Recognition of a helical surface on a bacterial TfoX N-terminal domain-containing protein

A binder that covers a mixed surface must bury its nonpolar groups without stranding its polar ones away from water. The site on this bacterial TfoX N-terminal domain-containing protein posed that problem: its helices set aliphatic and aromatic side chains among carboxylates and a glutamine amide.

Target sequence: MPFSASLADRVRDAVAREPGVAEKRMFGGLAFLHRGNMLVGVHGDSLIARLGAEAADIALVESGVRPFDLTGTPMKGWVIVDADAIDSDVALRDWIGLALQFVRTLPPKASKSAGAPRKSSRPG

Starting nanobody: QLQLVESGGGLVQAGGSMRLSCAASRNIYLDVLGWHRQAPGKQRELVAKIIGFLKKYADSVKGRFTISRDNTKNTVYLQMNSLKVEDTAVYYCAAKELATGEEYWGQGTQVTVSS

Residues are numbered sequentially along each chain, not by an antibody scheme. All structures and effects on binding were computed rather than measured, and are at best reasonable guesses. In the starting model, the nanobody's CDR2 loop lay across target I58, W95 and L98, while CDR1 and CDR3 met target E54 and Q101. Each round made substitutions in the parent sequence, the best design up to that point, and was judged against it.

Round 1. The prediction for D31S/I51N/G52N/F53L was a large loss of affinity. In the parent sequence, binder I51 had rested on target A55 and binder F53 on target D94, W95 and L98, while the other two positions only grazed the surface. The variant could not be placed reliably, so no single substitution could be blamed.

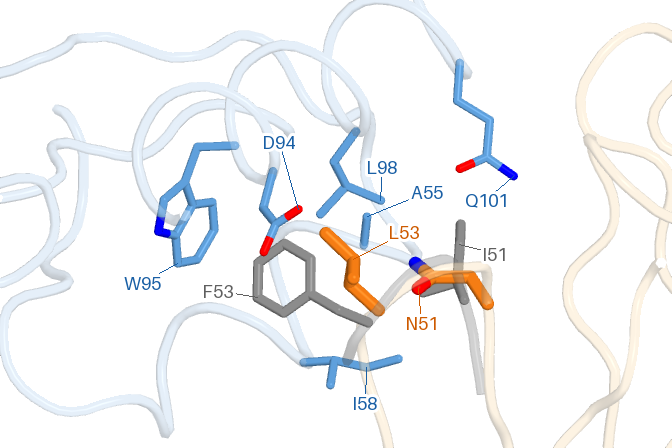
F53L and I51N, overlaid on the parent pose near target A55, W95 and L98, with old side chains gray, new ones orange and target residues blue. The close-ups each come from a single predicted structure, whose polar contacts are dashed; some don't hold up in repeat predictions, and the text doesn't count them.

Round 2. In the L98Y/A99S variant, the binder's modelled hold on the target was weaker. The tyrosine kept the leucine's contact with target Q101, reached F102 and hydrogen-bonded to the target L51 backbone. The serine, however, barely reached target T105, where alanine had packed, and the backbone of binder Y29 lost its hydrogen bond to target Q101. These losses may have outweighed the gains.

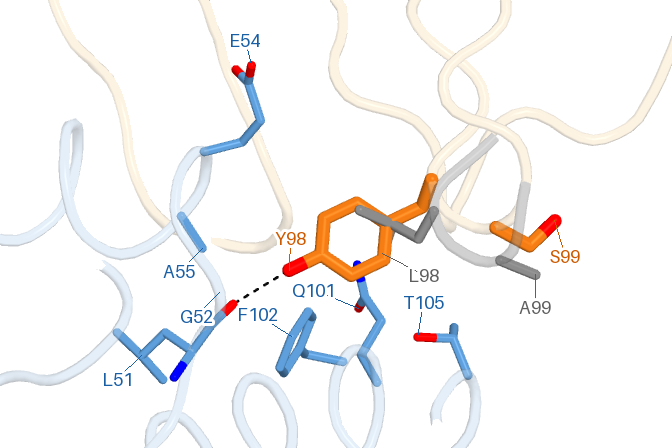
L98Y and A99S beside target L51, Q101, F102 and T105.

Round 3. Introducing L98I was predicted to raise binding. This CDR3 residue, formerly against target Q101, now met F102 as well, and binder K49 gained a salt bridge to target D57. Branching closer to the backbone probably fitted the same nonpolar volume more snugly beside the aromatic ring. L98I was carried forward.

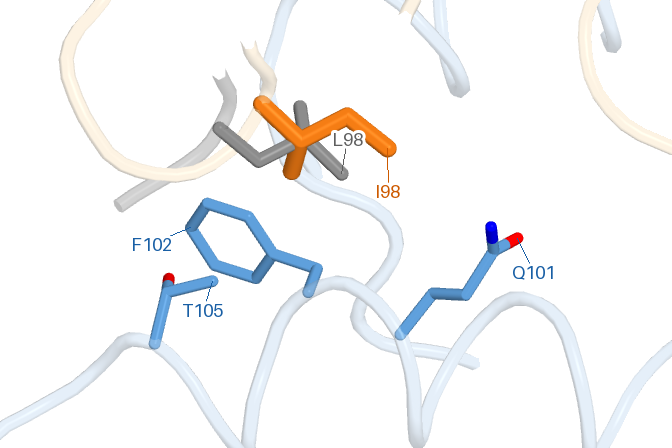
L98I beside target Q101, F102 and T105.

Round 4. For Y29D/K49L/F53M/K96Q, the computed effect was strongly affinity-reducing. The set removed both lysines that had paired with target E54, along with the ring that lay on target W95 and L98. The nanobody adopted another pose, with its L49 and Q96 against target F27 and its D29 against target T71, presumably because too little remained to hold it at the original site.

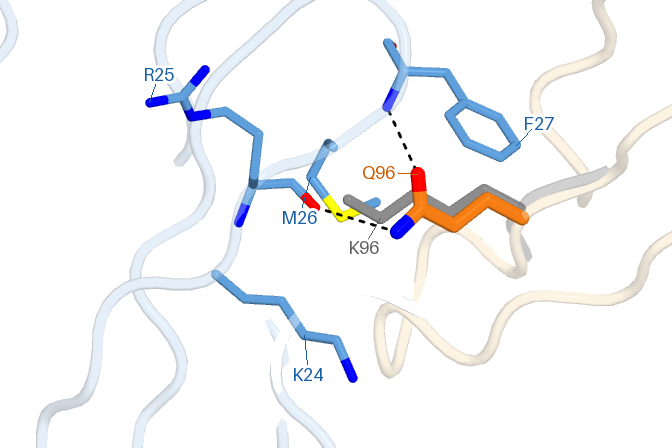
K96Q near target R25, M26 and F27, with the parent binder overlaid on the new pose.

Round 5. The L30I/F53Y/K96R/I98M variant had a far weaker predicted hold. The replaced residues had spanned the site, touching target E54, W95, Q101 and F102 among others, and no dependable pose emerged without them. Each exchange was chemically conservative, which suggested that shape mattered, although the responsible position could not be identified.

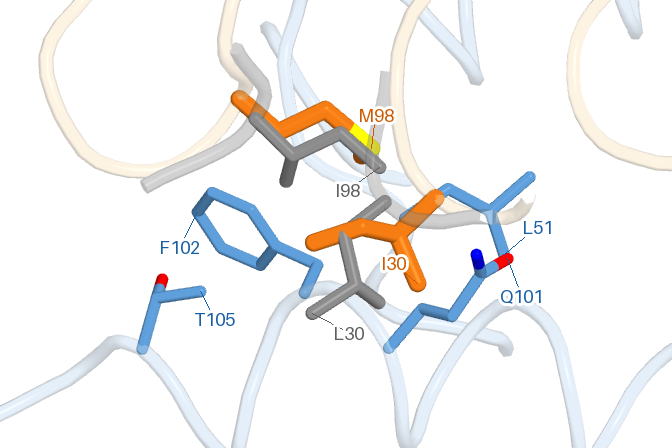
I98M and L30I, overlaid on the parent pose near target Q101, F102 and T105.

Round 6. Introducing K96N was expected to lower binding sharply. The CDR3 lysine had both lain against target E54 and paired with its charge, whereas asparagine scarcely touched it. Binder K49 also lost its salt bridge to target D57, although binder I51 gained contact with target L98. Asparagine was probably too short to cover the glutamate.

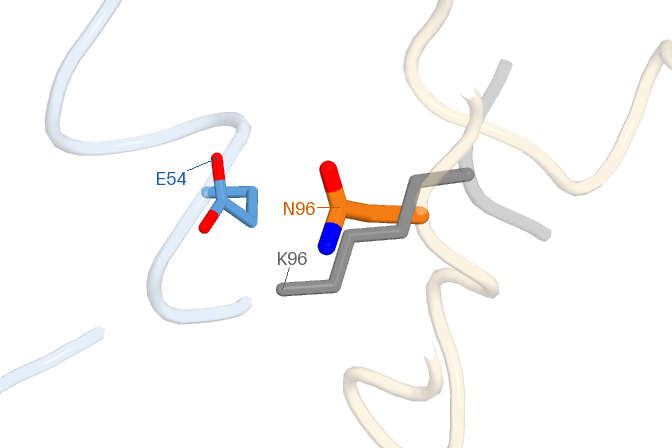
K96N beside target E54.

Round 7. The prediction for K49R was roughly affinity-neutral. Like lysine, arginine at this CDR2 position paired with target E54 and leaned on I58, but it made no salt bridge to target D57. That ion pair apparently added little, as is common where water competes for both charges. The parent sequence kept lysine.

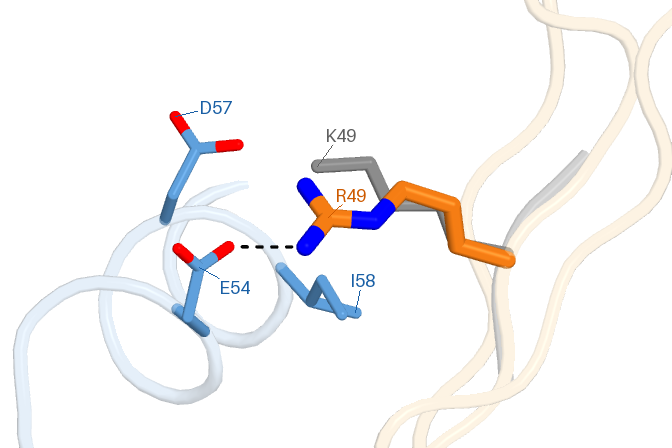
K49R beside target E54, D57 and I58.

Round 8. In the Y29H/F53Y/K96H/I98T variant, the computed hold was much weaker. Neither histidine made a lasting contact, whereas their predecessors had engaged target Q101 and E54. Binder Y53 retained target D94 but not W95 or L98, and binder T98 only brushed target F102 and T105. Contacts thinned in all three loops, so the cost could not be assigned to one.

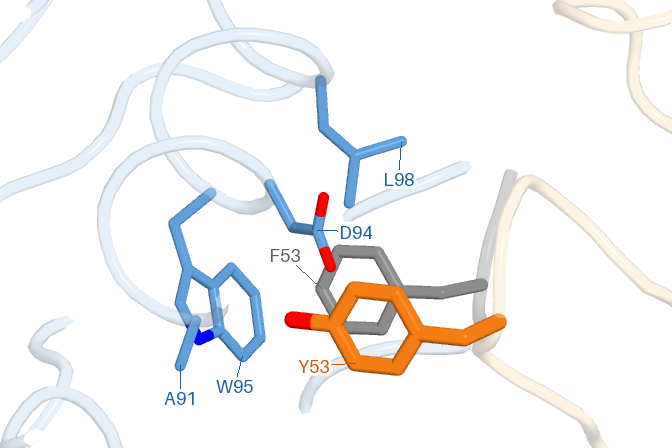
F53Y beside target A91, D94, W95 and L98.

Round 9. Introducing L30T/V32I/G52N/K96Y raised predicted binding. Where glycine had hardly reached the target, binder N52 packed against target L98 and hydrogen-bonded to Q101. Binder T30 kept leucine's contact with that glutamine and added a backbone hydrogen bond, while the one from binder Y29 disappeared. Binder I51 traded target A55 for L98. Binder I32 and Y96 both lay against target E54, which lost its salt bridges to positions 49 and 96. Packing and neutral hydrogen bonds could apparently stand in for those ion pairs. All four substitutions were carried forward, their individual shares unknown.

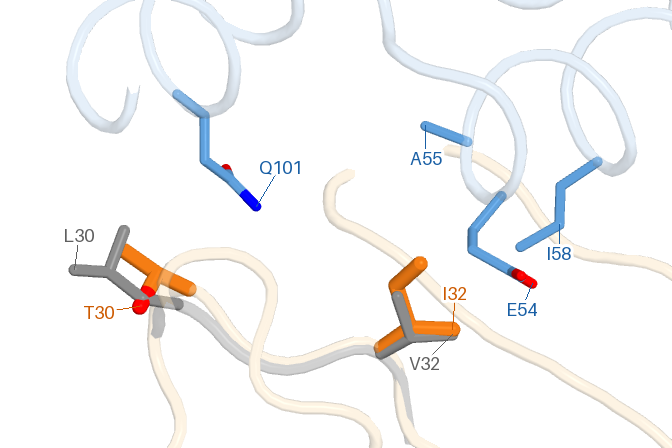
V32I and L30T beside target E54, I58 and Q101.

Round 10. For Y29A/G101Q, the computed effect was affinity-enhancing. Binder residue 29 only grazed target Q101 as either tyrosine or alanine, and the binder's own residue 101, in CDR3, made no persistent contact before or after. The contacts did not explain the gain. Both substitutions entered the parent sequence.

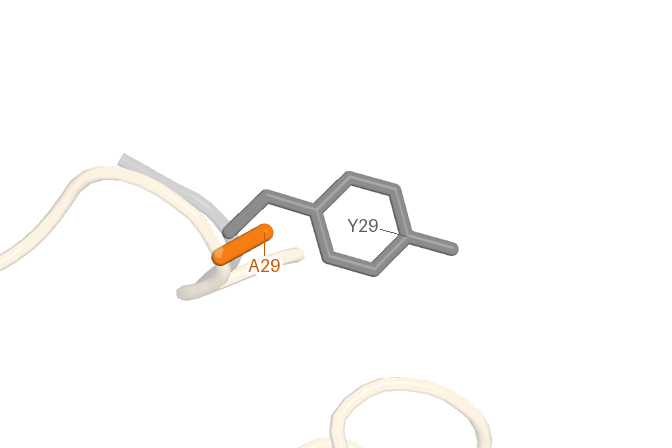
Y29A, with no target residue near enough to be drawn.

Round 11. The K49D/F53L/K55Q/Y96F variant held the target far more weakly in the model. Binder positions 49, 53 and 96 left target I58, W95 and E54 for a different pose against target H43, L70 and F27, respectively, and position 55 lost its marginal contacts. Removing two positive charges and adding a negative one may have disfavored the acidic site, but the loss of the F53 ring was also a plausible cause.

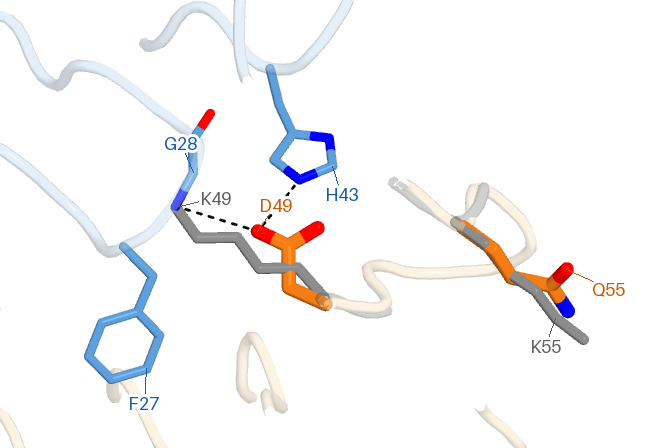
K49D and K55Q with target F27, G28 and H43, the parent binder overlaid on the new pose.

Round 12. Introducing T30L/I32V/I51V/N52R was predicted to lower binding. Binder positions 30 and 51 kept their partners, and R52 preserved asparagine's hydrogen bond to target Q101 while extending to G97. The clearest loss was at binder position 32, where valine only skimmed the target E54 that isoleucine had covered. Looser packing was a possible cause, though no substitution was isolated.

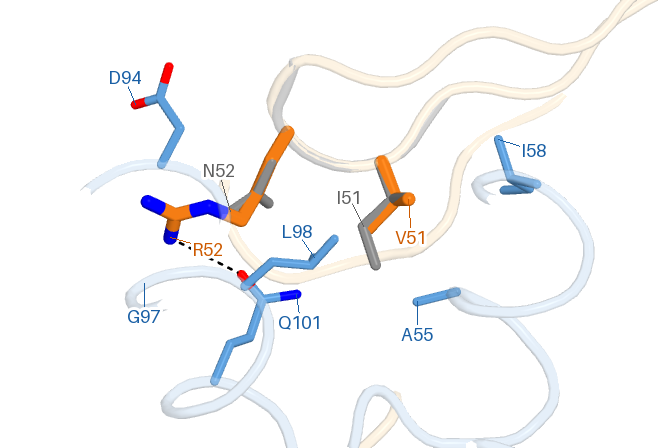
I51V and N52R beside target A55, I58, G97, L98 and Q101.

Round 13. The prediction for F53L was a steep fall in affinity. Phenylalanine had spread over target D94, W95 and L98, whereas leucine found no stable contact. Binder N52 and L54 also lost target L98, and binder T30 lost its backbone hydrogen bond to target Q101; a new contact between binder K56 and target D57 did not compensate. Hydrophobicity alone seemed insufficient, and the broad, flat ring probably helped seat its neighbors.

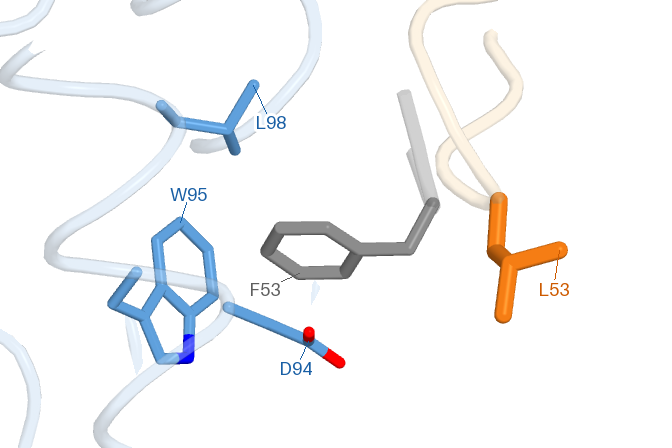
F53L beside target D94, W95 and L98.

Round 14. In the A29E/F53R variant, the expected hold was weaker. Glutamate lacked even alanine's faint contact with target Q101. Arginine exchanged the ring's packing for a salt bridge to target D94, and the surrounding contacts changed as in round 13. The ion pair may have softened the loss relative to leucine, although A29E clouded the comparison.

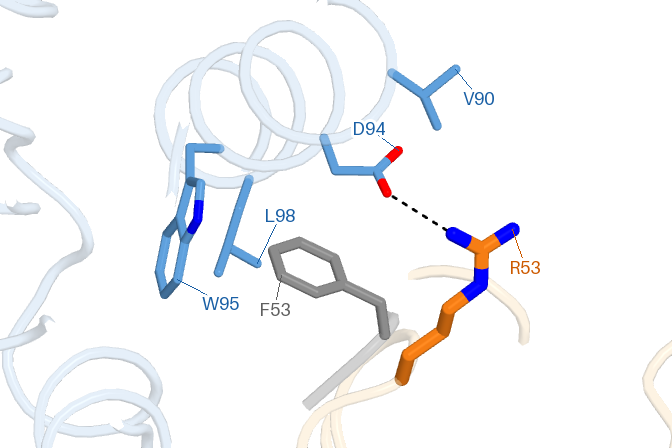
F53R beside target V90, D94, W95 and L98.

Round 15. Introducing F53Y greatly lowered modelled binding. With just one added hydroxyl, the ring kept target D94 but left W95 and L98, and binder T30 again lost its backbone hydrogen bond to target Q101. The phenylalanine's seat probably offered neither the room nor the polar partner that a buried hydroxyl requires.

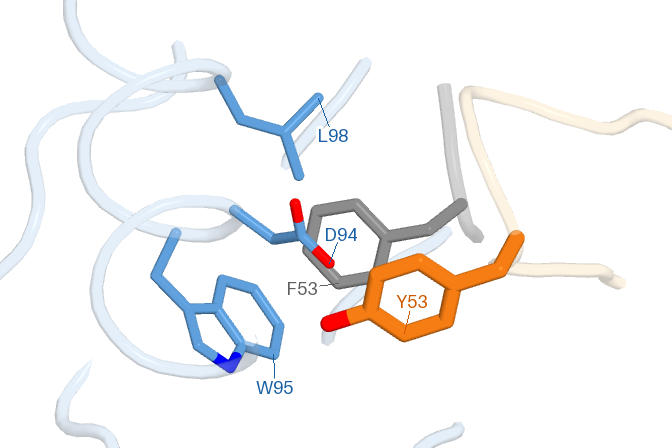
F53Y beside target D94, W95 and L98.

Round 16. For L54H, the computed effect was affinity-reducing. This CDR2 leucine had touched target A59, E62, W95 and L98. Histidine hydrogen-bonded to target E62 and D94 but gave up A59 and L98. Despite some added packing elsewhere, binder F53 lost target D94 and W95, and binder N52 switched its hydrogen bond from target Q101 to D94. The new polar bonds appeared to come at the expense of the loop's nonpolar fit.

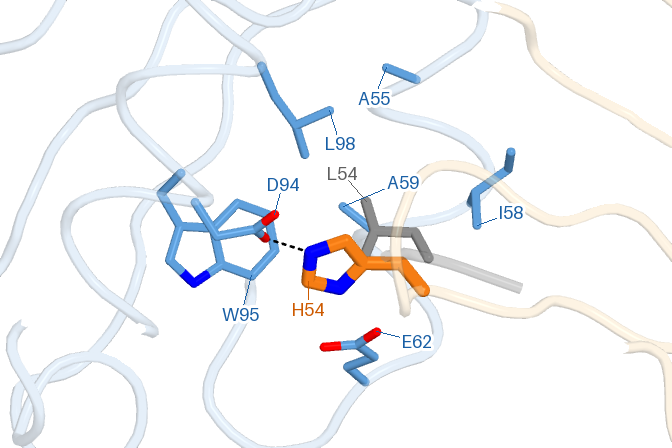
L54H beside target A59, E62, D94, W95 and L98.

Round 17. The T30L/K49R variant had a weaker predicted hold. Leucine preserved threonine's contacts with target Q101, and arginine stayed on target I58 while adding a salt bridge to E54, so the contacts did not account for the decline. Suspicion fell tentatively on T30L, which also featured in round 12, since K49R alone had been neutral in an earlier background.

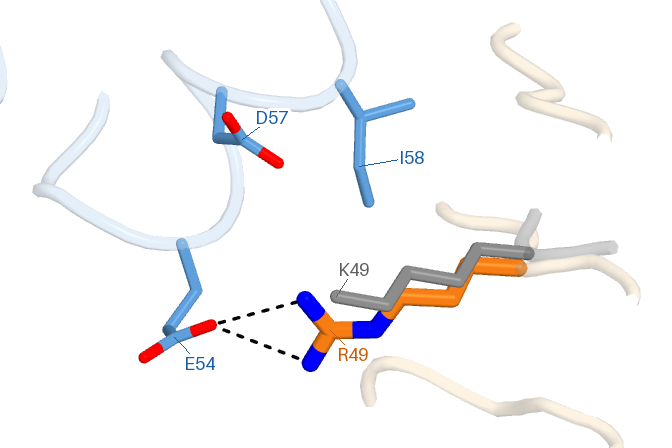
K49R beside target E54, D57 and I58.

Round 18. Introducing N52M/L54Q was expected to lower binding severely, and the variant had no reliable pose. The pair removed the amide that had bonded to target Q101 and put a polar group where leucine had met target W95 and L98. Reversing the loop's polar and nonpolar pattern probably mismatched the surface, though either substitution might have sufficed.

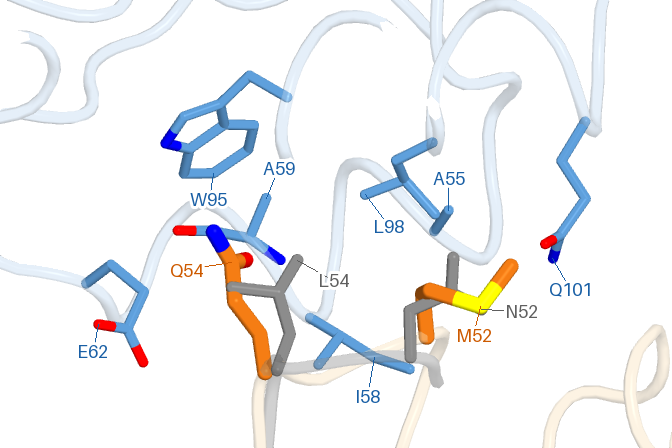
N52M and L54Q, overlaid on the parent pose near target E62, W95, L98 and Q101.

The best design was the one from round 10, carrying Y29A/L30T/V32I/G52N/K96Y/L98I/G101Q. It was predicted to bind far better than the starting nanobody, through a confidently modelled interface.

Final sequence: QLQLVESGGGLVQAGGSMRLSCAASRNIATDILGWHRQAPGKQRELVAKIINFLKKYADSVKGRFTISRDNTKNTVYLQMNSLKVEDTAVYYCAAYEIATQEEYWGQGTQVTVSS

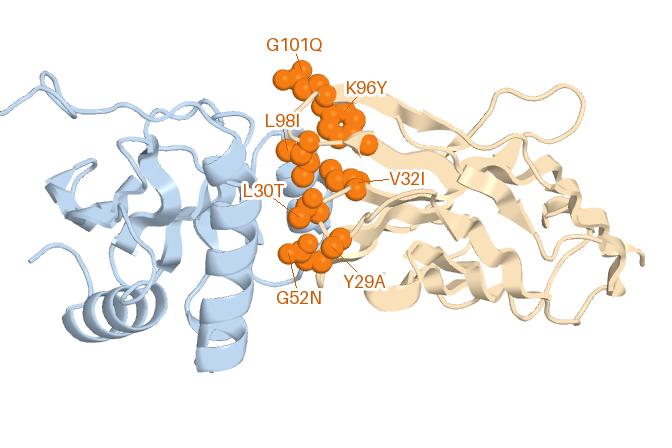
The final complex, with the target pale blue, the binder pale orange and side chains that differ from the start as orange spheres.

The predictions favored, above all, a nonpolar CDR2 core on target W95 and L98: phenylalanine at binder position 53 and leucine at 54, with I51 alongside on target A55, I58 and L98. They also favored isoleucine at binder position 98, against target F102, with binder A99 remaining on target T105. Supported only as a group were the binder's small polar T30 and N52, bonding to target Q101 (T30 through its backbone), and its bulky I32 and Y96, covering target E54. Binder K49 and K56 lay on target I58, the latter also pairing with target D57.

The predictions disfavored leucine, tyrosine and probably arginine at binder position 53, polar residues at 54, a short amide at 96, and combinations that stripped lysines along with the F53 ring. On this surface, added hydrogen bonds and salt bridges did not repay the loss of close nonpolar packing in the models.